The target is the bacterial small ribosomal subunit protein bS20.

Target sequence: MANHKSALKRIRQSEKRTARNRHIRSTMRNLVKQVREAAGKKDGETAKNALDRAVPFINKAASKGVIHKATASRKISRLTKLVNELA

Starting nanobody, numbered sequentially along the chain: QVQLQESGGGLVQAGGSLRLSCAASGSISSNAFLGWYRQAPGKQRELVAVIDSIGPYYADSVKGRFTISRDNAKNTVYLQMDSLRPEDTAVYYCNALILGGRPAAYWGQGTQVTVSS

Computed backbone of the complex, before any changes:
């Protein structure tokens, strides 16, 4: 006999994970946007502050499997280069 | 508009503990990034710890000694600082990065932490 309670628990956990992953992607996009916007304004201090928040978040997103590690490294490298060019 | 007020700084002997608090006024959602920076005299402001929707992050220099936590009911973020060292002496600033339609970063005025040997 299939375990009905076990199946329902798996569905609820899958829905939680899906919602969390969507939130992580949206938050990551907003953080990247803040870095780019500050850099576009040539505001080095604000760009560095935004980068300080973006890098740990992108790495955490990769460790949770929301994006591949190679993708995370590329995003971080490009954002870091962008901010460093302001100096 | 968000205002941040730090408290809990002071003078403590090396090896001691302090708990910093940052009370936020205004609207702070679960999407806000809350964190602590510090600045020692003659040095650049550096990130100490952040807490966001997916967990905490710590600078290597404080990992294992400091713990960041958040009480959403009180709109307050905490930094528990244990095993304090003289090199932790700095002004500690609370920072909030709020995302959404009108993204903005907010800073507190800072609280002094002095660790004597």
């Amino acid at each position: 006999m299939a375990n009905h309670k076990s199946a329902l628990k798996r569905i609820r956990q899958s829905e939680k994970r899906t919602a969390r992953n969507r939130h992580i992607r949206s938050t990551m996009r907003n953080l990247v946007k803040q870095v780019r916007e500050a850099a576009g304004k040539k505001d080095g201090e604000t760009a560095k502050n935004a980068l300080d928040r973006a890098v740990p978040f992108i790495n955490k997103a990769a460790s949770k499997g929301v994006i591949h590690k190679a993708t995370a490294s590329r995003k971080i490298s490009r954002l870091t280069k962008l901010v460093n060019e302001l100096a | 508009q968000v205002q941040l007020q730090e408290s809990g700084g002071g003078l403590v002997q090396a090896g001691g503990s302090l708990r910093l608090s940052c009370a936020a006024s205004g609207s702070i959602s679960s999407n806000a990034f809350l964190g602590w920076y510090r600045q020692a005299p003659g040095k650049q402001r550096e990130l100490v710890a952040v807490i966001d929707s997916i967990g905490p992050y710590y600078a290597d220099s404080v990992k294992g000694r400091f713990t960041i936590s958040r009480d959403n009911a009180k709109n307050t973020v905490y930094l528990q600082m244990d095993s304090l060292r003289p090199e932790d002496t700095a002004v500690y600033y609370c920072n909030a990065l709020i995302l959404g339609g009108r993204p903005a970063a907010y800073w507190g005025q800072g609280t002094q932490v002095t660790v004597s040997s």

All structures and effects described here are model-based predictions, and none has been tested experimentally.

## Candidate 1: G35A

Predicted effect of G35A on affinity: essentially none. Position 35 of the binder, in CDR1, lies at the edge of target Arg53, which both glycine and alanine only graze. A backbone hydrogen bond between binder Asn95 and that arginine disappears at no evident cost. The starting design remains the running best.

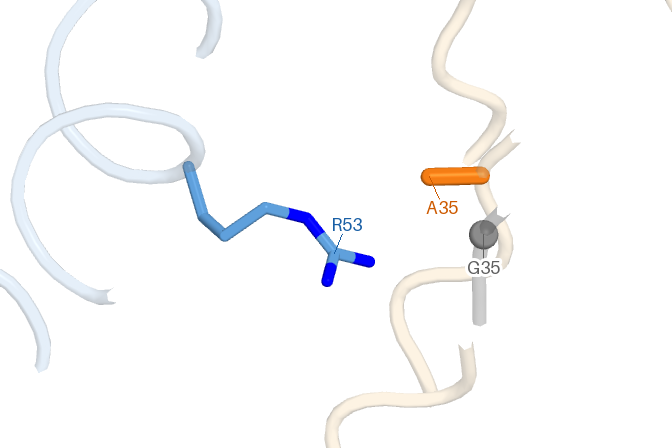
G35A beside target Arg53, with the old side chain in gray, the new one in orange and target residues in blue. Only one of the repeated predictions is pictured each time, with dashes for its possible hydrogen bonds; a bond that most other predictions lack is treated as absent in the text.

## Candidate 2: G35W

Carrying G35W, the binder is predicted to attach less firmly. Tryptophan makes fuller contact with target Arg53 than glycine does, but binder Phe33 and Asn95 lose their backbone hydrogen bonds to it, and binder Leu99 leaves target Leu31. Since a methyl group is tolerated here, the bulky indole probably crowds its neighbors. The mutation is dropped.

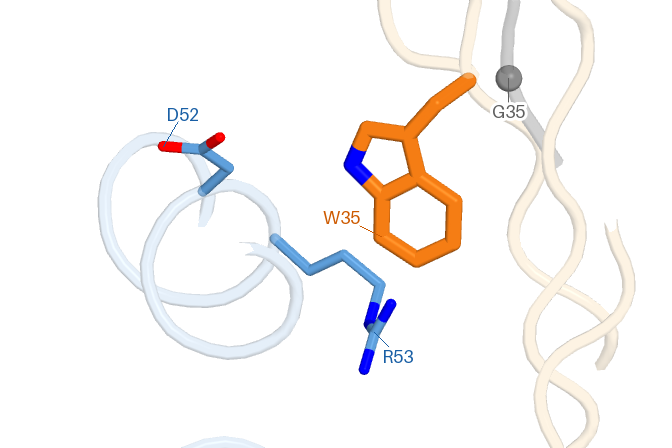
G35W with target Asp52 and Arg53.

## Candidate 3: S53R

The predicted consequence of S53R for complex formation is a loss. In CDR2, binder Ser53 rests against target His23 and hydrogen-bonds to it; arginine keeps the contact but not the bond. It gains no new partner and brings a positive charge toward an already basic protein, which may add to the penalty. Serine stays.

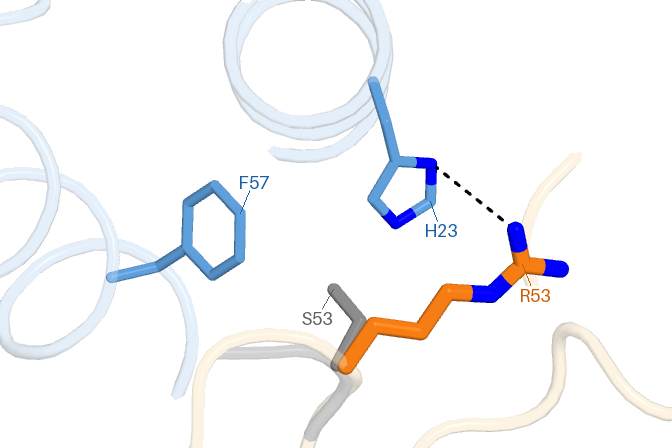
S53R with target His23 and Phe57.

## Candidate 4: Y57R

Our read on Y57R: probably a large loss in predicted affinity. Binder Tyr57, in CDR2, lies against target Pro56, a favorable pairing of an aromatic face with a proline ring. With arginine, the complex can no longer be modelled reliably. Losing that ring and adding charge near target Lys60 are plausible causes, and tyrosine is retained.

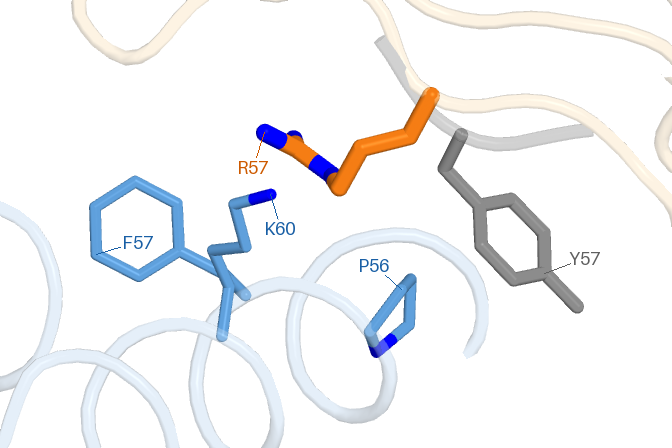
Y57R with target Pro56, Phe57 and Lys60.

## Candidate 5: N95Q

Expected effect of N95Q on affinity: detrimental. Binder Asn95, at the base of CDR3, hydrogen-bonds to target Arg53, whereas glutamine, one methylene longer, only brushes it. Binder Tyr37 also loses its bond to target Asn49, and binder Ser53 its packing against target His23. A new contact between binder Tyr57 and target Lys60 does not compensate. The site appears sensitive to side-chain length, and the mutation is set aside.

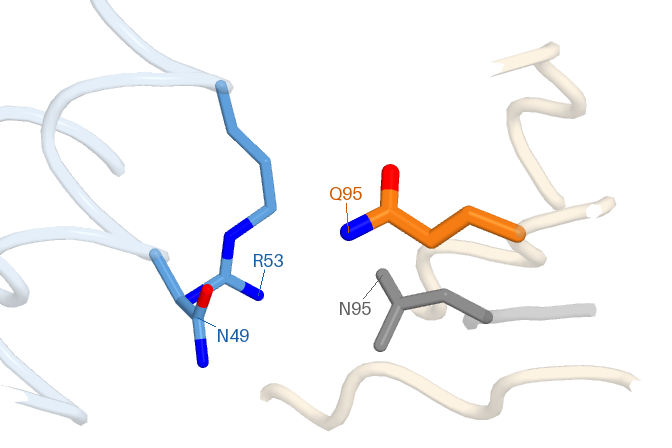
N95Q with target Asn49 and Arg53.

## Candidate 6: L97A

With L97A, the binder is expected to hold the target more firmly. This CDR3 position contacts target Arg53 as either leucine or alanine, and binder Trp107, in the framework, now settles against target Asn49. Three interactions go: the bond from binder Tyr37 to target Asn49, and both the backbone bond of binder Phe33 and the contact of binder Val50 with target Arg53. The contacts alone do not explain the gain, although a smaller side chain may ease crowding around the arginine. This candidate becomes the running best.

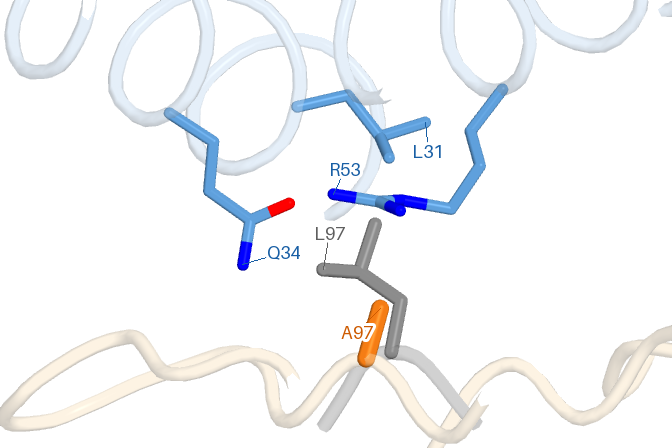
L97A with target Leu31, Gln34 and Arg53.

## Candidate 7: G55F

For complex formation, G55F means a large predicted loss. Binder Gly55, in CDR2, hydrogen-bonds through its backbone to target Lys60. Phenylalanine trades this bond for packing against target Ile24, Lys60 and Lys64. Meanwhile, binder Asp52 loses its salt bridge to Lys60 and its contact with target Phe57, and binder Ile54 shifts from target Ile24 to His23. New contacts from binder Leu99 to target Thr27 and binder Pro103 to target Lys33 do not make up the difference. The loop probably needs glycine's small size or backbone freedom to engage Lys60, and glycine is kept.

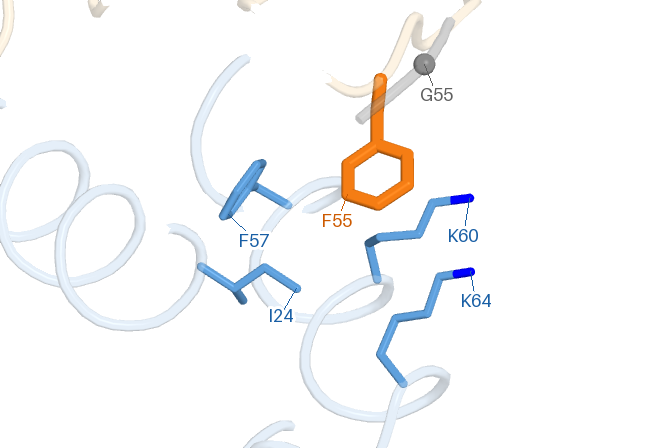
G55F with target Ile24, Phe57, Lys60 and Lys64.

## Candidate 8: P103V

Our read on P103V: probably no real difference in predicted affinity. Proline and valine, both compact and nonpolar, meet target Gln34 from this CDR3 position, so the proline ring seems dispensable. Binder Val50 gains a contact with target Pro56 while binder Trp107 loses its contact with target Asn49. The running best is unchanged.

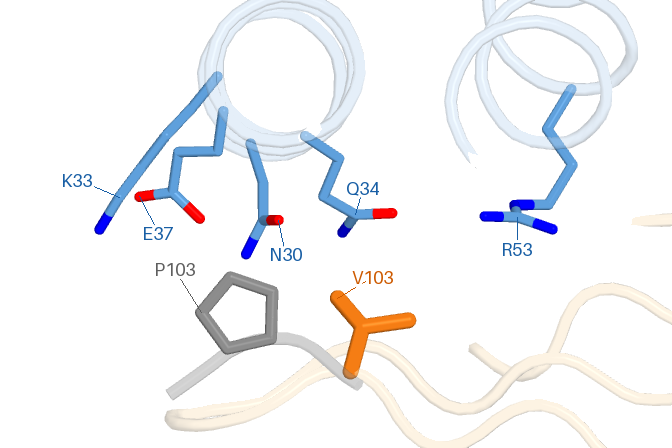
P103V with target Asn30, Lys33, Gln34, Glu37 and Arg53.

## Candidate 9: G101L

Predicted effect of G101L on affinity: beneficial. Binder Gly101, in CDR3, just reaches target Lys33, and leucine makes no persistent contact with the target at all. Elsewhere, binder Tyr37 recovers its hydrogen bond to target Asn49, and binder Pro103 leaves target Gln34. The benefit is presumably indirect, perhaps because replacing a flexible glycine changes the loop's preferred shape. The running best now carries L97A and G101L.

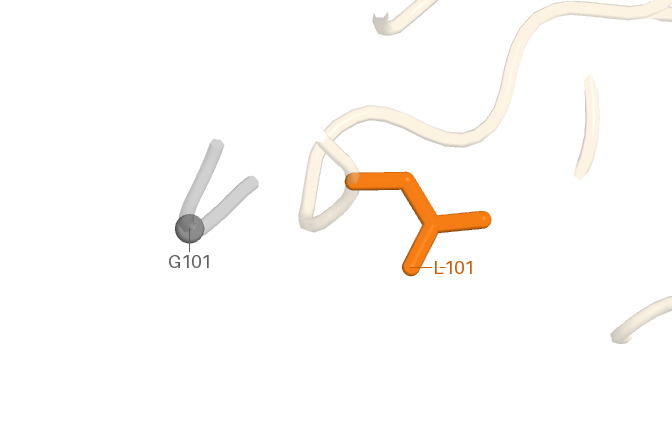
G101L, with the previous binder laid onto the new pose and no target residue close enough to be drawn.

## Candidate 10: L99Y

Carrying L99Y, the binder is predicted to attach far less firmly. In the running best, Leu99 of CDR3 nestles against target Asn30 and Leu31, and its backbone hydrogen-bonds to target Gln34. The tyrosine variant has no dependable docked structure. Its long, rigid ring may be too large for this patch of helix, and the mutation is discarded.

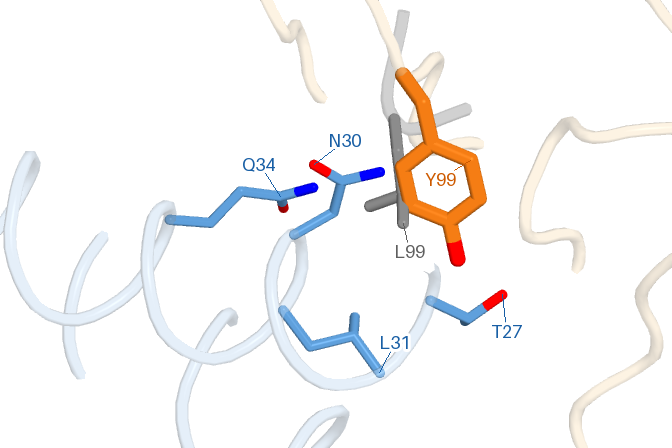
L99Y with target Thr27, Asn30, Leu31 and Gln34.

## Candidate 11: N95G

The computed consequence of N95G for complex formation is a large loss. By this stage binder Asn95 has only marginal contact with target Asn49 and Arg53, yet removing its side chain leaves the binding mode unresolved. Those faint contacts hardly account for the result. Taken with N95Q, it suggests that asparagine is the right size to support the base of CDR3, and it stays.

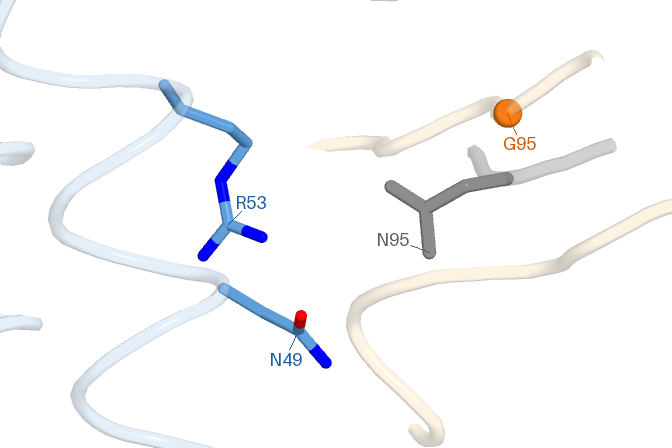
N95G with target Asn49 and Arg53.

## Candidate 12: S53G

Our read on S53G: probably a large drop in predicted affinity. The hydrogen bond from binder Ser53 to target His23 is lost, and glycine offers only a glancing contact with target Arg20. Like arginine at this position, it gives up a polar interaction without a real replacement, and it may also loosen CDR2. The mutation is not carried forward.

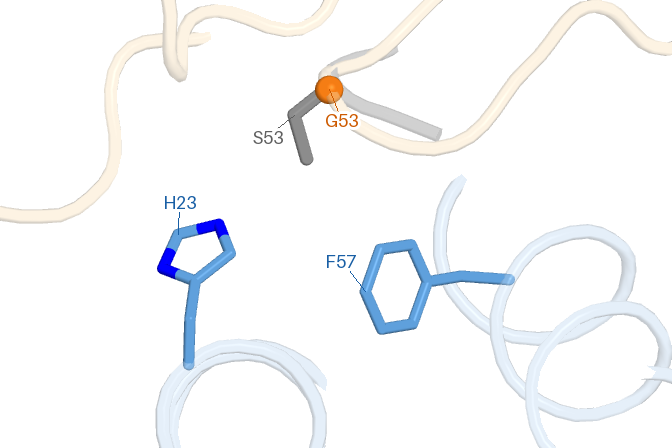
S53G with target His23 and Phe57.

## Candidate 13: S53Y

Expected effect of S53Y on affinity: beneficial. The serine's bond to target His23 is again lost, but tyrosine spreads across target His23, Ile24, Thr27 and Phe57, and hydrogen-bonds to Thr27. Unlike arginine or glycine, it supplies both a broad uncharged surface and a replacement bond, which probably suits this partly hydrophobic patch between helices. S53Y joins L97A and G101L in the running best.

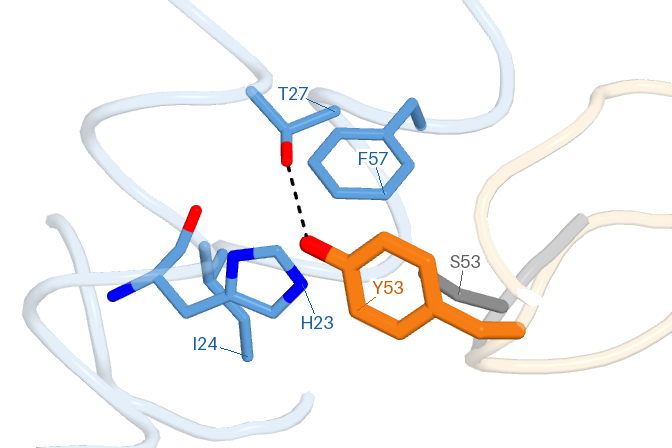
S53Y with target His23, Ile24, Thr27 and Phe57.

## Candidate 14: L99P

With L99P, the binder is expected to attach about as firmly as before. Binder Leu99 contacts target Asn30 and Leu31; proline keeps Leu31 and exchanges Asn30 for Thr27. Set against the tyrosine result, this suggests that the site accepts aliphatic side chains of modest size. With no advantage to the mutation, leucine remains.

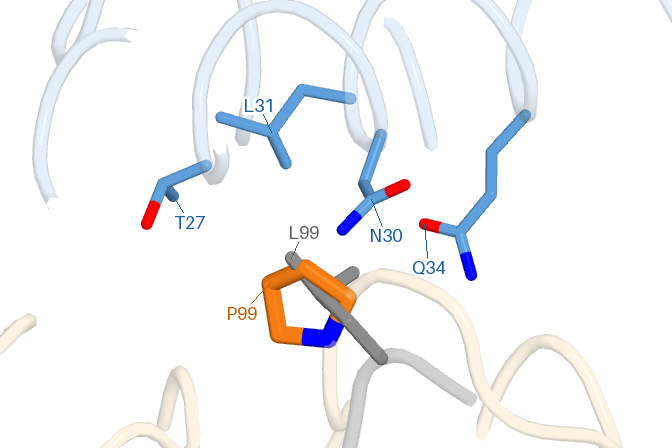
L99P with target Thr27, Asn30, Leu31 and Gln34.

## Candidate 15: I54R

For complex formation, I54R brings a large predicted loss. Binder Ile54, in CDR2, sits among target Ile24, Phe57, Lys60 and Lys64, where it can cover both hydrophobic side chains and the aliphatic stems of the lysines. The arginine variant cannot be placed on the target with confidence. It likely spoils this packing while putting a positive charge beside two others, and it is rejected.

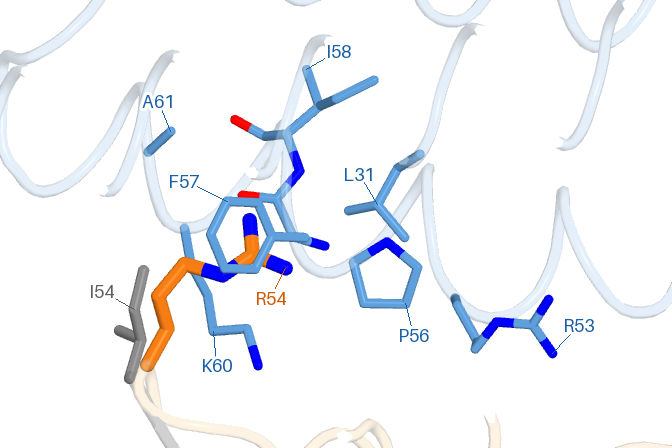
I54R, with the variant laid onto the earlier pose near target Leu31, Arg53, Pro56, Phe57, Ile58, Lys60 and Ala61.

## Candidate 16: D52K

Our read on D52K: probably a steep fall in predicted affinity. The binder's Asp52, in CDR2, forms a salt bridge with target Lys60 and leans on target Phe57. With lysine, no reliable arrangement of the complex emerges. Charge reversal would turn attraction to Lys60 into repulsion, the simplest reading of the result. Aspartate is retained.

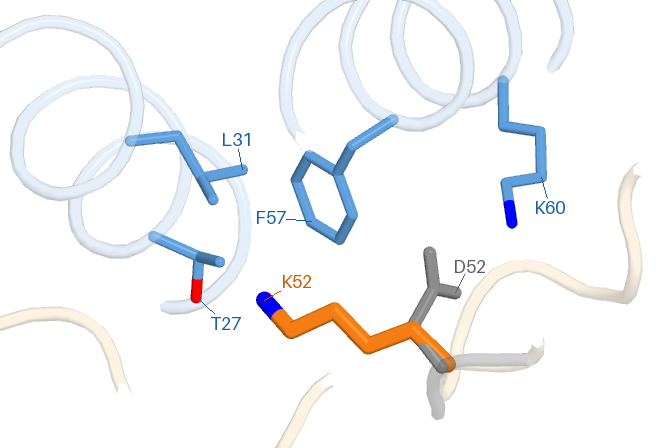
D52K, with the variant laid onto the earlier pose near target Thr27, Leu31, Phe57 and Lys60.

## Candidate 17: R102N

Predicted effect of R102N on affinity: strongly detrimental. Binder Arg102, in CDR3, only skims target Glu37, and asparagine has no lasting target contact. Further away, binder Phe33 releases target Arg53, and the framework residues Tyr37 and Leu47 lose, respectively, a hydrogen bond and a contact with the target's Asp52. Binder Val50 gains a contact with target Pro56. The faint local contact explains little, but attraction to Glu37 or an influence on loop shape may help orient the binder. Arginine stays.

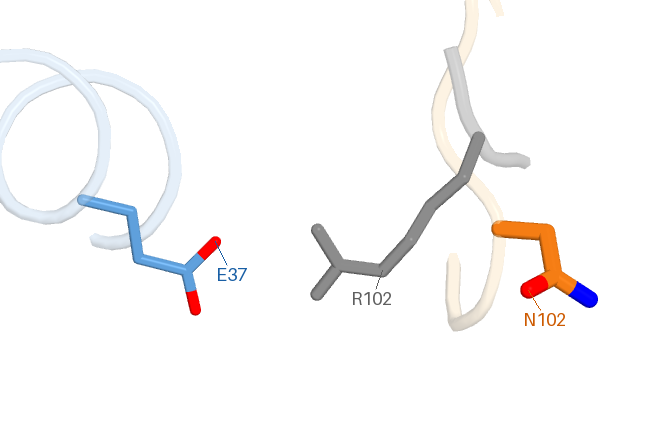
R102N with target Glu37.

## Candidate 18: F33V

Carrying F33V, the binder is predicted to attach less firmly. Binder Phe33, in CDR1, spans target Thr27, Leu31, Arg53 and Phe57, while valine reaches only Leu31 and Arg53. Binder Leu99 picks up Thr27 and binder Ala104 meets target Gln34, without restoring the loss. The aromatic ring appears to be needed to bridge the two helices, and it is kept.

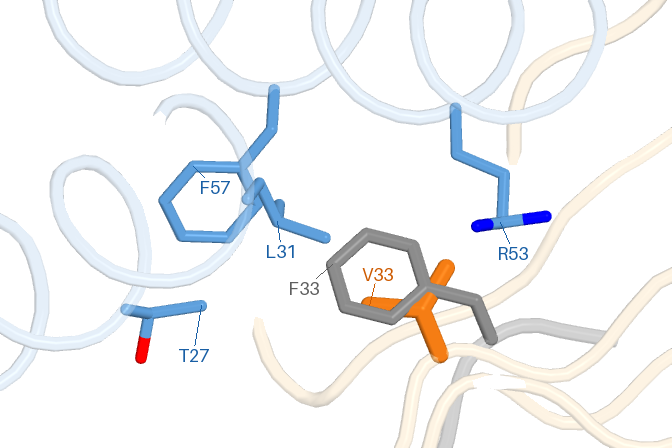
F33V with target Thr27, Leu31, Arg53 and Phe57.

## Candidate 19: V50N

For complex formation, V50N makes no appreciable predicted difference. Binder Val50, in CDR2, lightly touches the target's Asp52 and Pro56, whereas asparagine hydrogen-bonds to the backbone of that Asp52. The cost of stripping water from the amide may offset the new bond. The running best is unchanged.

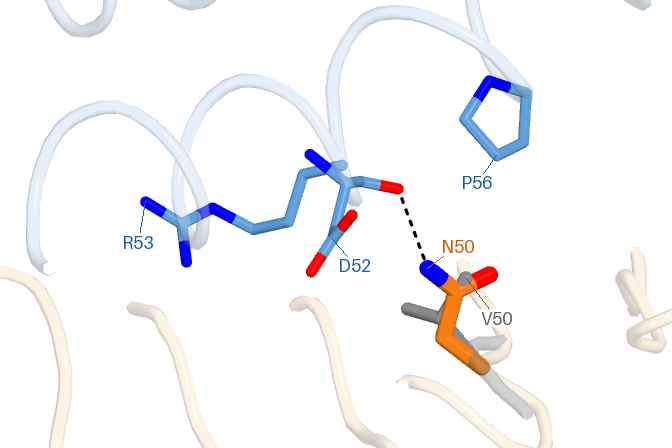
V50N with target Asp52, Arg53 and Pro56.

## Final design

The best design overall is candidate 13, which carries S53Y, L97A and G101L. It is predicted to bind far better than the starting nanobody, and its interface is modelled with confidence.

Final sequence: QVQLQESGGGLVQAGGSLRLSCAASGSISSNAFLGWYRQAPGKQRELVAVIDYIGPYYADSVKGRFTISRDNAKNTVYLQMDSLRPEDTAVYYCNAAILGLRPAAYWGQGTQVTVSS

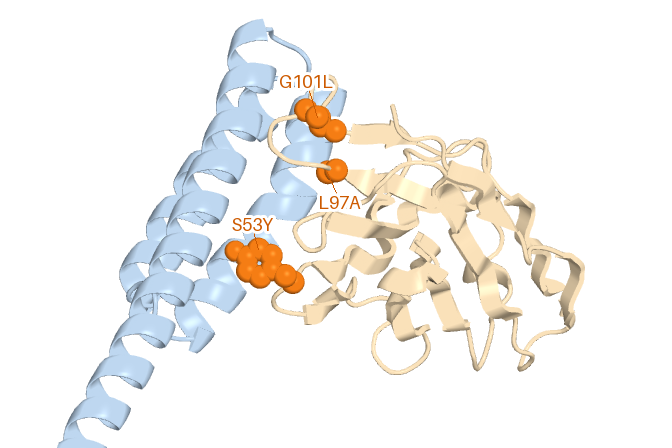
The whole final complex, with the target in pale blue, the binder in pale orange and the side chains that differ from the start as orange spheres.

## What the target wants from a binder

The predictions favor aromatic and aliphatic side chains over the helical surface formed by target Ile24, Thr27, Leu31, Pro56 and Phe57. Binder Phe33 and Tyr53 provide broad rings, with Tyr53 also bonding to Thr27. Binder Ile54 covers Ile24 and Phe57, and binder Tyr57 covers Pro56. Position 99 suits a modest aliphatic residue, leucine or proline, against target Leu31.

Target Lys60 is best met by an acidic residue at binder position 52 and the backbone of a glycine at 55. Around target Arg53, the models prefer little bulk: alanine at binder position 97, glycine or alanine at 35, and asparagine at 95. The framework adds support, with binder Tyr37 and Leu47 against target Asp52 and binder Trp107 against target Asn49. In CDR3, Leu101 and Arg102 are favored despite little direct contact, while positions 50 and 103 tolerate the substitutions tried.

The predictions argue against positive charge at binder positions 52, 53, 54 and 57, large rings at 35, 55 and 99, and shrinking the side chains at 33, 53 and 95. An added contact or hydrogen bond is not enough in itself, particularly when it displaces interactions already in place.